Edits to a nanobody designed against a Methylobacterium lysozyme

Target, lysozyme from an unclassified Methylobacterium: MQTSRSGILFIACREALVLTAYADGPHPSIGFGSNNPKLKVGDKITAKAAFDLLKDDIAKRESVLNKALKVPVTQQVWDACMSLHFNTGSRYIWDVVKLINAGDIEGAANLFPECDRNLAGEQKTGLHKRRLLEQTMFRSGEYGALDPIPYWPGDPRTTRMQQYYVQEGDLDV

Starting nanobody (VHH), numbered sequentially along the chain: QVQLQESGGGLVQAGGSLRLSCAASGNIFSGFSMGWYRQAPGKEREFVAAIADGFPPQYADSVKGRFTISRDNAKNTVYLQMNSLKPEDTAVYYCASFVGRYWGQGTQVTVSS

Here is the predicted structure of the unmutated complex.
């Protein structure tokens, strides 16, 4: 199964866009949270290239999620699971998938608001809000606003947030 | 009332091995993931390994091939077998369970060169 166009845009809106590489842990980050060891602070990419990286990062996670799901799911359930997995890695997604595989769809939906802690164990209002949006998508297929995307010209700590309006062809192959 | 208690930390020479245990008391929900995290002095806590019933274990790239996570549900215990230890594995190791709501107190692992 693959993440829908709306699912990709949902993730893009929640991850936000950065077009100039900035210092972020052991390697610089760019785009929708992409990094690699060859990236240098100050390197620039186009929005189209950032979407290509996002699709590649999503595709890597699709292989893992396809192996983990043992029952058919709707597109909205898939997209919600993908957004959680993208944001949290392996911390919460297997707990959700286990309930899905057991046929407990409502139990799986009920877990989303609880998946709101950072690595220090602290609840974060921003994570909780994202989990509620993912829960709504999971239950009802309502994705909310998918355009514009929050956008930072460079380091989010030192630049002002702007808005990026999705262009025709941004998600083309 | 879930409580997590790590044990098995200590001082070991590079290339050596340790086995960490995380004993859970109280009612641990079946099917929820359990994991190991670590924090070196002056660094952020980082993911090490995770296990959930019915899924392949997951590992941080830095520990793949050297560390093995396992779970004994009858004992409510999760293990981390750490082989080929390196000085950069020096950290406090934390067990976590139940959607990351419960954390142990940590156990110190020190790897000398």
């Amino acid at each position: 199964m693959q993440t829908s166009r709306s699912g990709i845009l949902f993730i893009a809106c929640r991850e936000a866009l950065v077009l100039t590489a900035y210092a972020d842990g052991p390697h610089p980050s760019i785009g929708f949270g992409s990094n690699n060891p060859k990236l240098k602070v100050g390197d620039k990419i186009t929005a189209k290239a950032a979407f290509d990286l996002l699709k590649d990062d999503i595709a890597k996670r699709e292989s893992v999620l396809n192996k983990a799901l043992k029952v058919p799911v709707t597109q909205q359930v898939w997209d919600a699971c993908m957004s959680l997995h993208f944001n949290t890695g392996s911390r919460y997604i297997w707990d959700v998938v286990k309930l899905i595989n057991a046929g407990d769809i409502e139990g799986a939906a009920n877990l989303f608001p609880e998946c709101d802690r950072n690595l220090a164990g602290e609840q974060k209002t921003g994570l909780h809000k994202r989990r509620l949006l993912e829960q709504t998508m999971f239950r009802s297929g309502e994705y909310g606003a998918l355009d514009p995307i929050p956008y930072w010209p460079g380091d989010p700590r030192t630049t002002r947030m702007q808005q990026y309006y999705v262009q025709e062809g941004d998600l083309d192959v | 009332q879930v409580q997590l208690q790590e044990s098995g930390g200590g001082l070991v020479q590079a290339g050596g091995s340790l086995r960490l245990s995380c004993a859970a008391s109280g009612n641990i929900f079946s099917g929820f993931s359990m994991g190991w995290y670590r924090q070196a002095p002056g660094k952020e806590r980082e993911f090490v390994a995770a296990i959930a019933d019915g899924f392949p274990p997951q590992y941080a790239d830095s520990v793949k091939g050297r560390f093995t996570i396992s779970r004994d549900n009858a004992k409510n215990t999760v293990y981390l077998q750490m082989n080929s230890l390196k000085p950069e594995d020096t950290a406090v190791y934390y067990c976590a369970s139940f959607v990351g709501r419960y954390w142990g107190q940590g156990t110190q692992v020190t790897v000398s060169s």

All structures and outcomes here are computational predictions, and none has been tested by experiment.

1. The first candidate carries p.Ser33Tyr/p.Gly100Glu. Binder Ser33, in CDR1, hydrogen-bonds to target Asp95 through both backbone and side chain, while Gly100 in CDR3 grazes target Arg117. The candidate is far inferior to the starting design by the score. No reliable pose emerges, possibly because tyrosine cannot reproduce serine's short-range bond to the carboxylate.

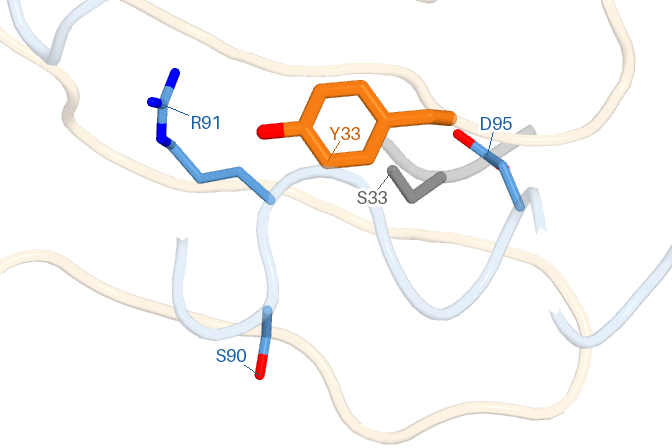
The p.Ser33Tyr edit, old side chain gray and new orange, with target Ser90, Arg91 and Asp95 in blue. The close-ups each come from a single predicted structure, whose polar contacts are dashed; the description keeps to bonds found in a majority of the models.

2. In p.Ser33Arg/p.Phe55Trp, the same serine changes alongside CDR2 Phe55, which rests on target Ala68 and Trp94. This pair comes out far behind in the prediction. The binder cannot be placed with confidence; although arginine could complement target Asp95, either enlarged side chain may be too bulky.

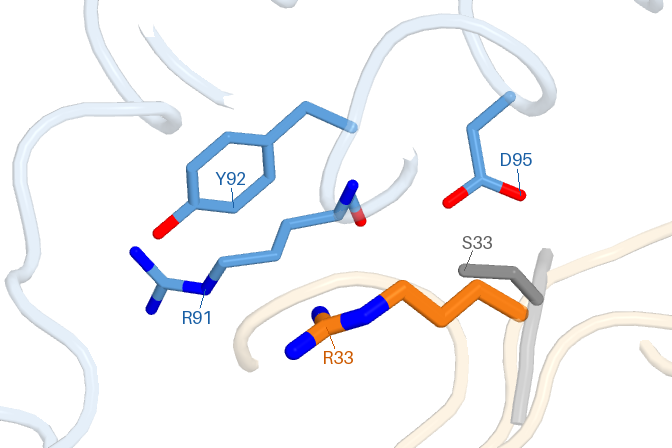
The p.Ser33Arg edit with target Arg91, Tyr92 and Asp95.

3. The edits p.Ser30Tyr/p.Phe55Leu replace CDR1 Ser30, which brushes target Lys98, and the ring lying against target Ala68 and Trp94. By the score, the candidate is inferior. Its pose is uncertain, but leucine may cover the target tryptophan less well than phenylalanine.

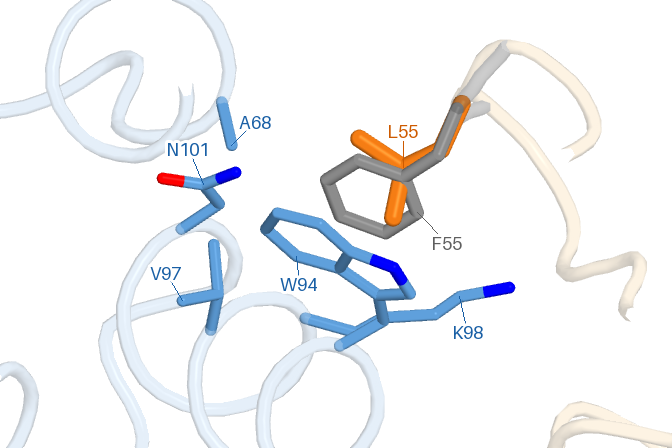
The p.Phe55Leu edit, overlaid on the earlier pose, with target Ala68, Trp94 and Val97.

4. The single edit p.Ala50Phe enlarges a CDR2 residue with no consistent target contact. The candidate comes out about level, so the starting design remains the running best. The new ring lies against target Ser90 and Arg91, apparently finding room but adding little.

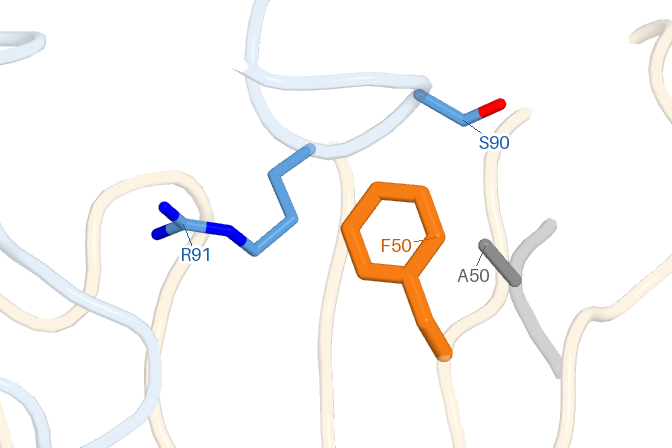
The p.Ala50Phe edit with target Ser90 and Arg91.

5. The pair p.Ser30Arg/p.Asp53Glu alters two binder neighbours of target Lys98: Ser30 skims it, and CDR2 Asp53 forms a salt bridge with it. The candidate comes out far ahead in the prediction and becomes the running best. Arg30 only grazes target Trp94 and Lys98, and Glu53 trades the salt bridge for packing against Trp94. Binder Phe32 and Trp103 lose contact with target Asp95 and Gly121, respectively. These contacts do not explain the gain, and neither edit can be credited alone.

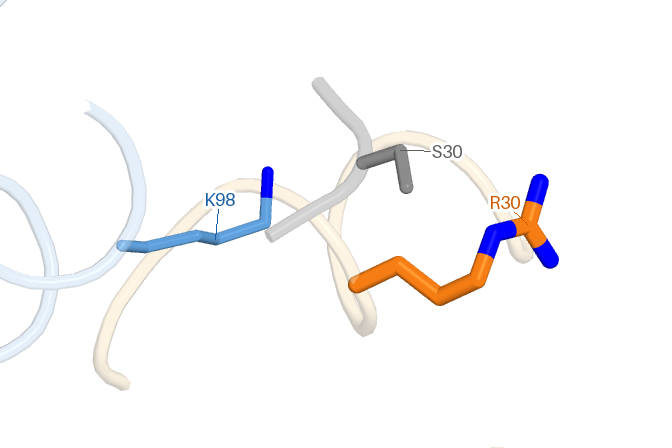
The p.Ser30Arg edit with target Lys98.

6. With p.Gln58Gly, CDR2 gives up a side chain that hydrogen-bonds to the backbone of target Ser90. The result is superior by the score and is carried forward. Gly58 scarcely meets Ser90, but binder framework residues Glu44 and Trp103 now reach target Ala120 and Gly121, respectively. Removing the side chain may let the framework settle against that loop.

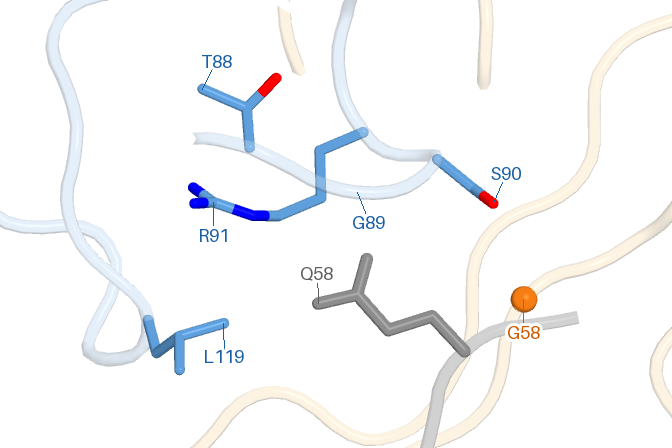
The p.Gln58Gly edit with target Gly89, Ser90, Arg91 and Leu119.

7. The next candidate carries p.Gly31Glu/p.Arg101Tyr. CDR1 Gly31 lightly touches target Asp95; CDR3 Arg101 forms a salt bridge with target Glu114 but also lies against the like-charged target Arg117. The prediction puts this candidate ahead, making it the running best. Glu31 makes a backbone hydrogen bond to target Lys98. Tyr101 packs against target Arg117 and Gly121, hydrogen-bonding to the former and to the latter's backbone, while binder Trp103 leaves Gly121. Relief of charge repulsion plausibly contributes, although the edits are not tested separately.

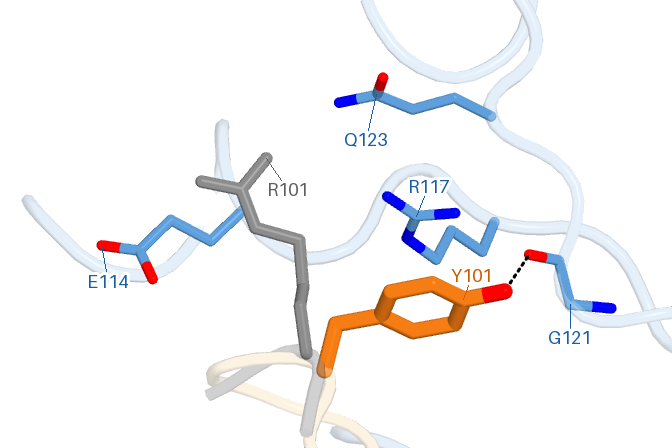
The p.Arg101Tyr edit with target Glu114, Arg117, Gly121 and Gln123.

8. The edit p.Phe98Trp enlarges a CDR3 ring seated on target Arg91 and Tyr92. It is far inferior to the running best by the score. Trp98 retains only Tyr92, and binder Ala50, Ala52 and Val99 lose target Ser90, Trp94 and Asp95, respectively. The larger ring probably pushes the neighbouring surfaces apart.

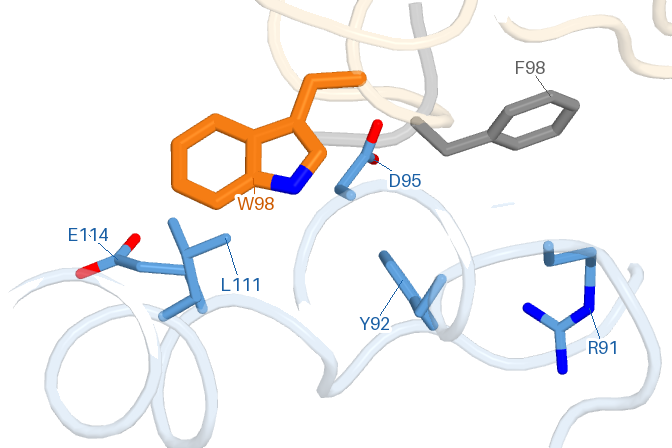
The p.Phe98Trp edit with target Arg91, Tyr92 and Asp95.

9. In p.Ser33Asn/p.Phe55Ile, the edits fall on the serine bonded to target Asp95 and the phenylalanine now covering target Ala68, Trp94 and Val97. The candidate falls far behind in the prediction. It has no dependable pose; altered hydrogen-bond geometry, loss of the flat ring, or both may be responsible.

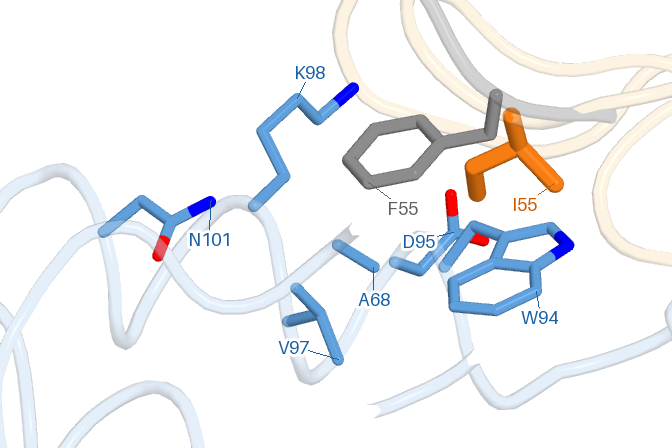
The p.Phe55Ile edit, overlaid on the earlier pose, with target Ala68, Trp94 and Val97.

10. The edits p.Ser33Leu/p.Val99Thr change two binder partners of target Asp95, of which CDR3 Val99 also contacts target Tyr92. By the score, this candidate is far inferior. Its placement is unresolved. Leucine's side chain cannot hydrogen-bond and threonine makes a packing surface more polar, so either could be at fault.

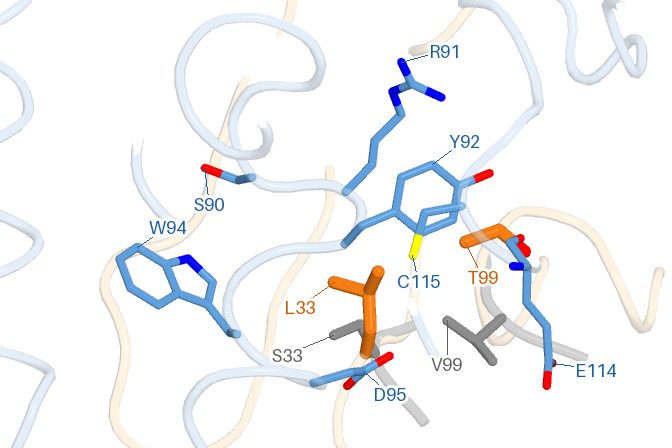
The p.Ser33Leu/p.Val99Thr edits, overlaid on the earlier pose, with target Tyr92, Trp94 and Asp95.

11. The pair p.Phe55Tyr/p.Val99Trp adds a hydroxyl to the ring on target Ala68, Trp94 and Val97, and enlarges the valine against target Tyr92 and Asp95. It comes out far behind the running best. Tyr55 loses Ala68 and hydrogen-bonds to target Asn101; Trp99 lies against target Arg91 and Tyr92 and hydrogen-bonds to Asp95. The pose shifts: binder Phe98 gains target Asp95, Leu111 and Glu114, while binder Glu31, Tyr37 and Glu44 lose target Lys98, Gly121 and Ala120, respectively. The new contacts apparently fail to offset the displacement.

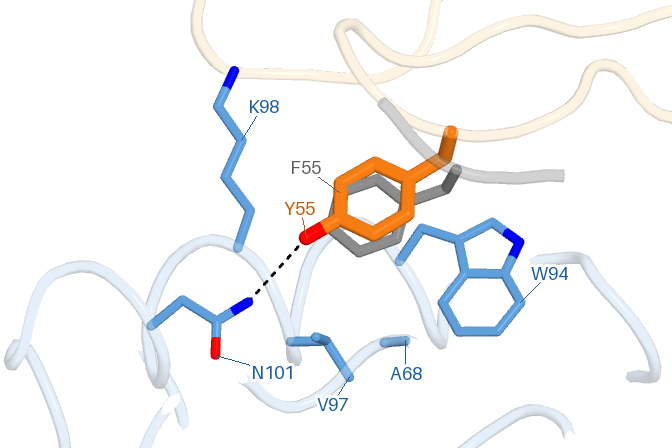
The p.Phe55Tyr edit with target Ala68, Trp94, Val97 and Asn101.

12. Both edits in p.Ala50Lys/p.Pro57Thr lie in CDR2, where Ala50 now rests on target Ser90 and Pro57 brushes it. The candidate proves far inferior by the score, and its pose is uncertain. Since phenylalanine is tolerated at position 50 in the starting design, repulsion from target Arg91 or loss of proline's rigidity seems likelier than size alone.

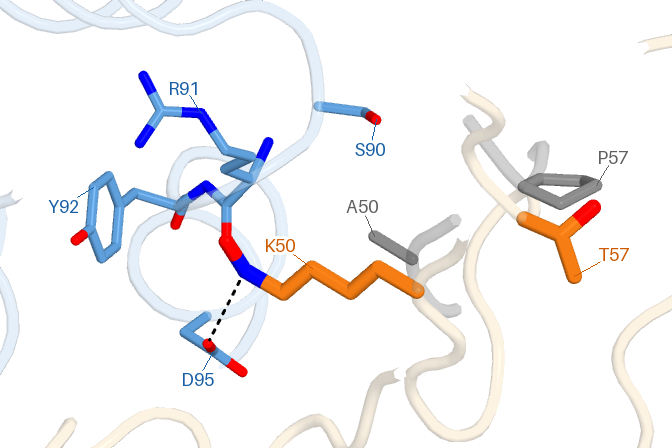
The p.Ala50Lys/p.Pro57Thr edits with target Ser90, Arg91, Tyr92 and Asp95.

13. The edit p.Gly58Pro replaces the CDR2 glycine that grazes target Ser90. In the prediction it lands far behind. Pro58 packs against Ser90, binder Phe32 gains target Asp95 and Leu111, and binder Tyr101 bonds to the backbone of target Glu114. However, binder Ala50, Ala52 and Phe55 lose target Ser90, Trp94 and Ala68, respectively, suggesting that proline's constrained backbone unseats CDR2.

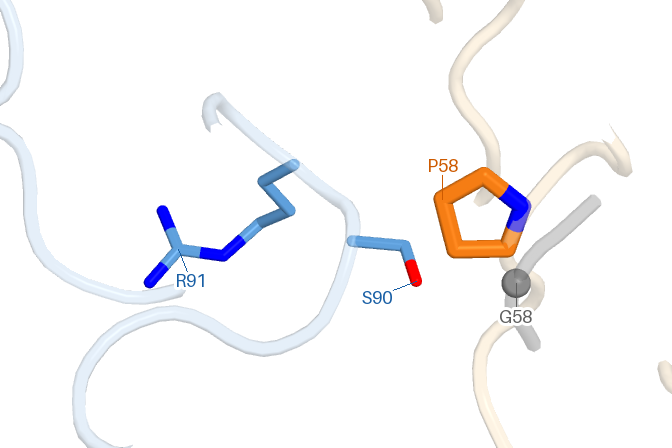
The p.Gly58Pro edit with target Ser90 and Arg91.

14. With p.Ser33Gln/p.Phe98Asp, the binder residue bonded to target Asp95 lengthens, and a carboxylate replaces the ring on target Arg91 and Tyr92. This combination is far inferior by the score. No trustworthy pose results, perhaps because both the hydrogen bonding and the aromatic packing are disturbed.

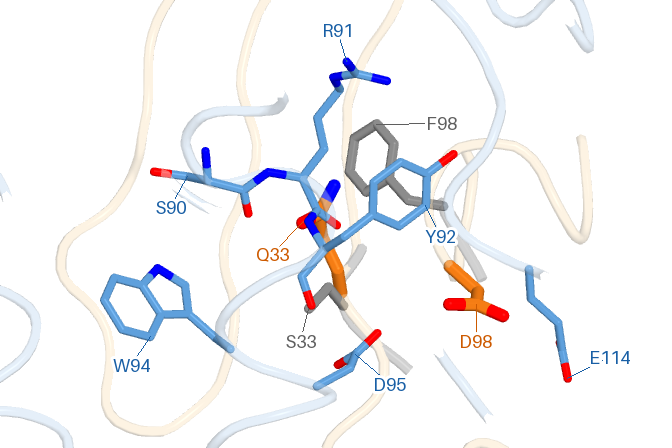
The p.Ser33Gln/p.Phe98Asp edits, overlaid on the earlier pose, with target Arg91, Tyr92 and Asp95.

15. The edit p.Phe98Pro changes only the CDR3 residue seated on target Arg91 and Tyr92. The prediction places it far behind. Pro98 hardly reaches either residue, and binder Tyr37, Ala50 and Ala52 lose target Gly121, Ser90 and Trp94, respectively. Proline is probably too small and may also distort the loop.

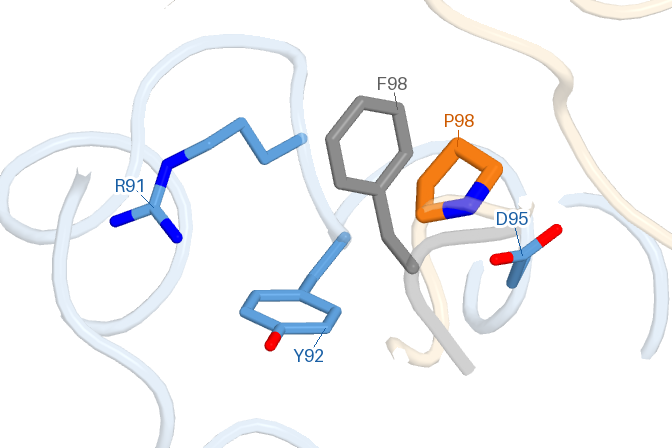
The p.Phe98Pro edit with target Arg91, Tyr92 and Asp95.

16. In p.Phe98Val, a smaller, branched hydrophobic side chain replaces the same ring on target Arg91 and Tyr92. By the score, the candidate is far inferior. Val98 keeps both contacts, yet binder Glu31 loses its bond to target Lys98, and binder Ala50 and Ala52 again part from the target. Phenylalanine's particular shape seems to support the surrounding interface.

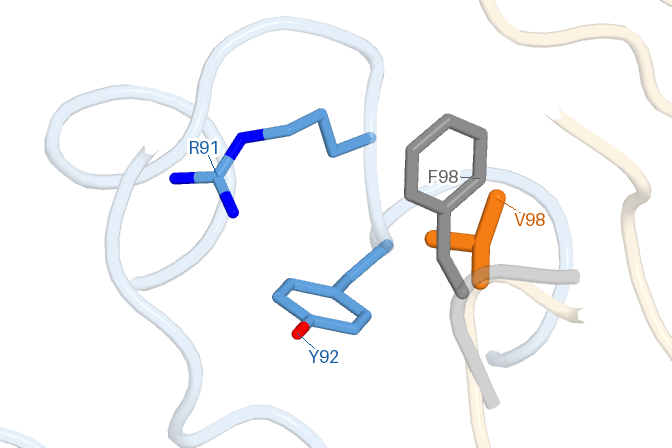
The p.Phe98Val edit with target Arg91 and Tyr92.

The best design overall is candidate 7, carrying p.Ser30Arg/p.Gly31Glu/p.Asp53Glu/p.Gln58Gly/p.Arg101Tyr. It is far superior to the start by the score, and its interface is predicted with confidence.

Final sequence: QVQLQESGGGLVQAGGSLRLSCAASGNIFREFSMGWYRQAPGKEREFVAAIAEGFPPGYADSVKGRFTISRDNAKNTVYLQMNSLKPEDTAVYYCASFVGYYWGQGTQVTVSS

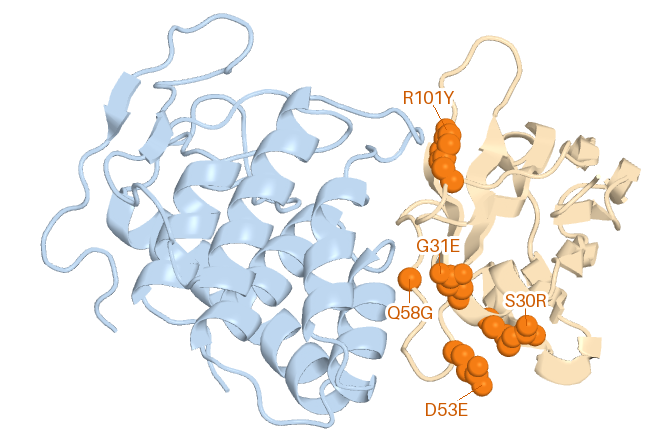
The final complex, target pale blue and binder pale orange, with side chains that differ from the start as orange spheres.

The predictions favor a binder closely fitted to the target stretch from Ser90 to Lys98. The clearest preference is for binder Phe98 on target Arg91 and Tyr92, where tryptophan, proline and valine each fall far behind. They also favor keeping a small, hydrogen-bonding Ser33 at target Asp95, an aromatic Phe55 on target Ala68, Trp94 and Val97, and a compact Val99 on target Tyr92, although these positions are only edited in pairs. Binder Ala50, Ala52 and Pro56 complete the packing on target Ser90 and Trp94. Binder Arg30 and Glu31 make backbone hydrogen bonds to target Lys98, with Arg30 favored in combination with Glu53.

At the target loop from Arg117 to Gly121, the favored design offers a neutral, hydrogen-bonding Tyr101 and framework contacts from Tyr37, Glu44, Arg45 and Phe47, perhaps helped by the minimal Gly58. The predictions argue against proline at binder position 58 and, less directly, against larger residues at 33 and positive charge beside the target's arginines. They also disfavor new contacts gained at the cost of the existing CDR2 and framework fit.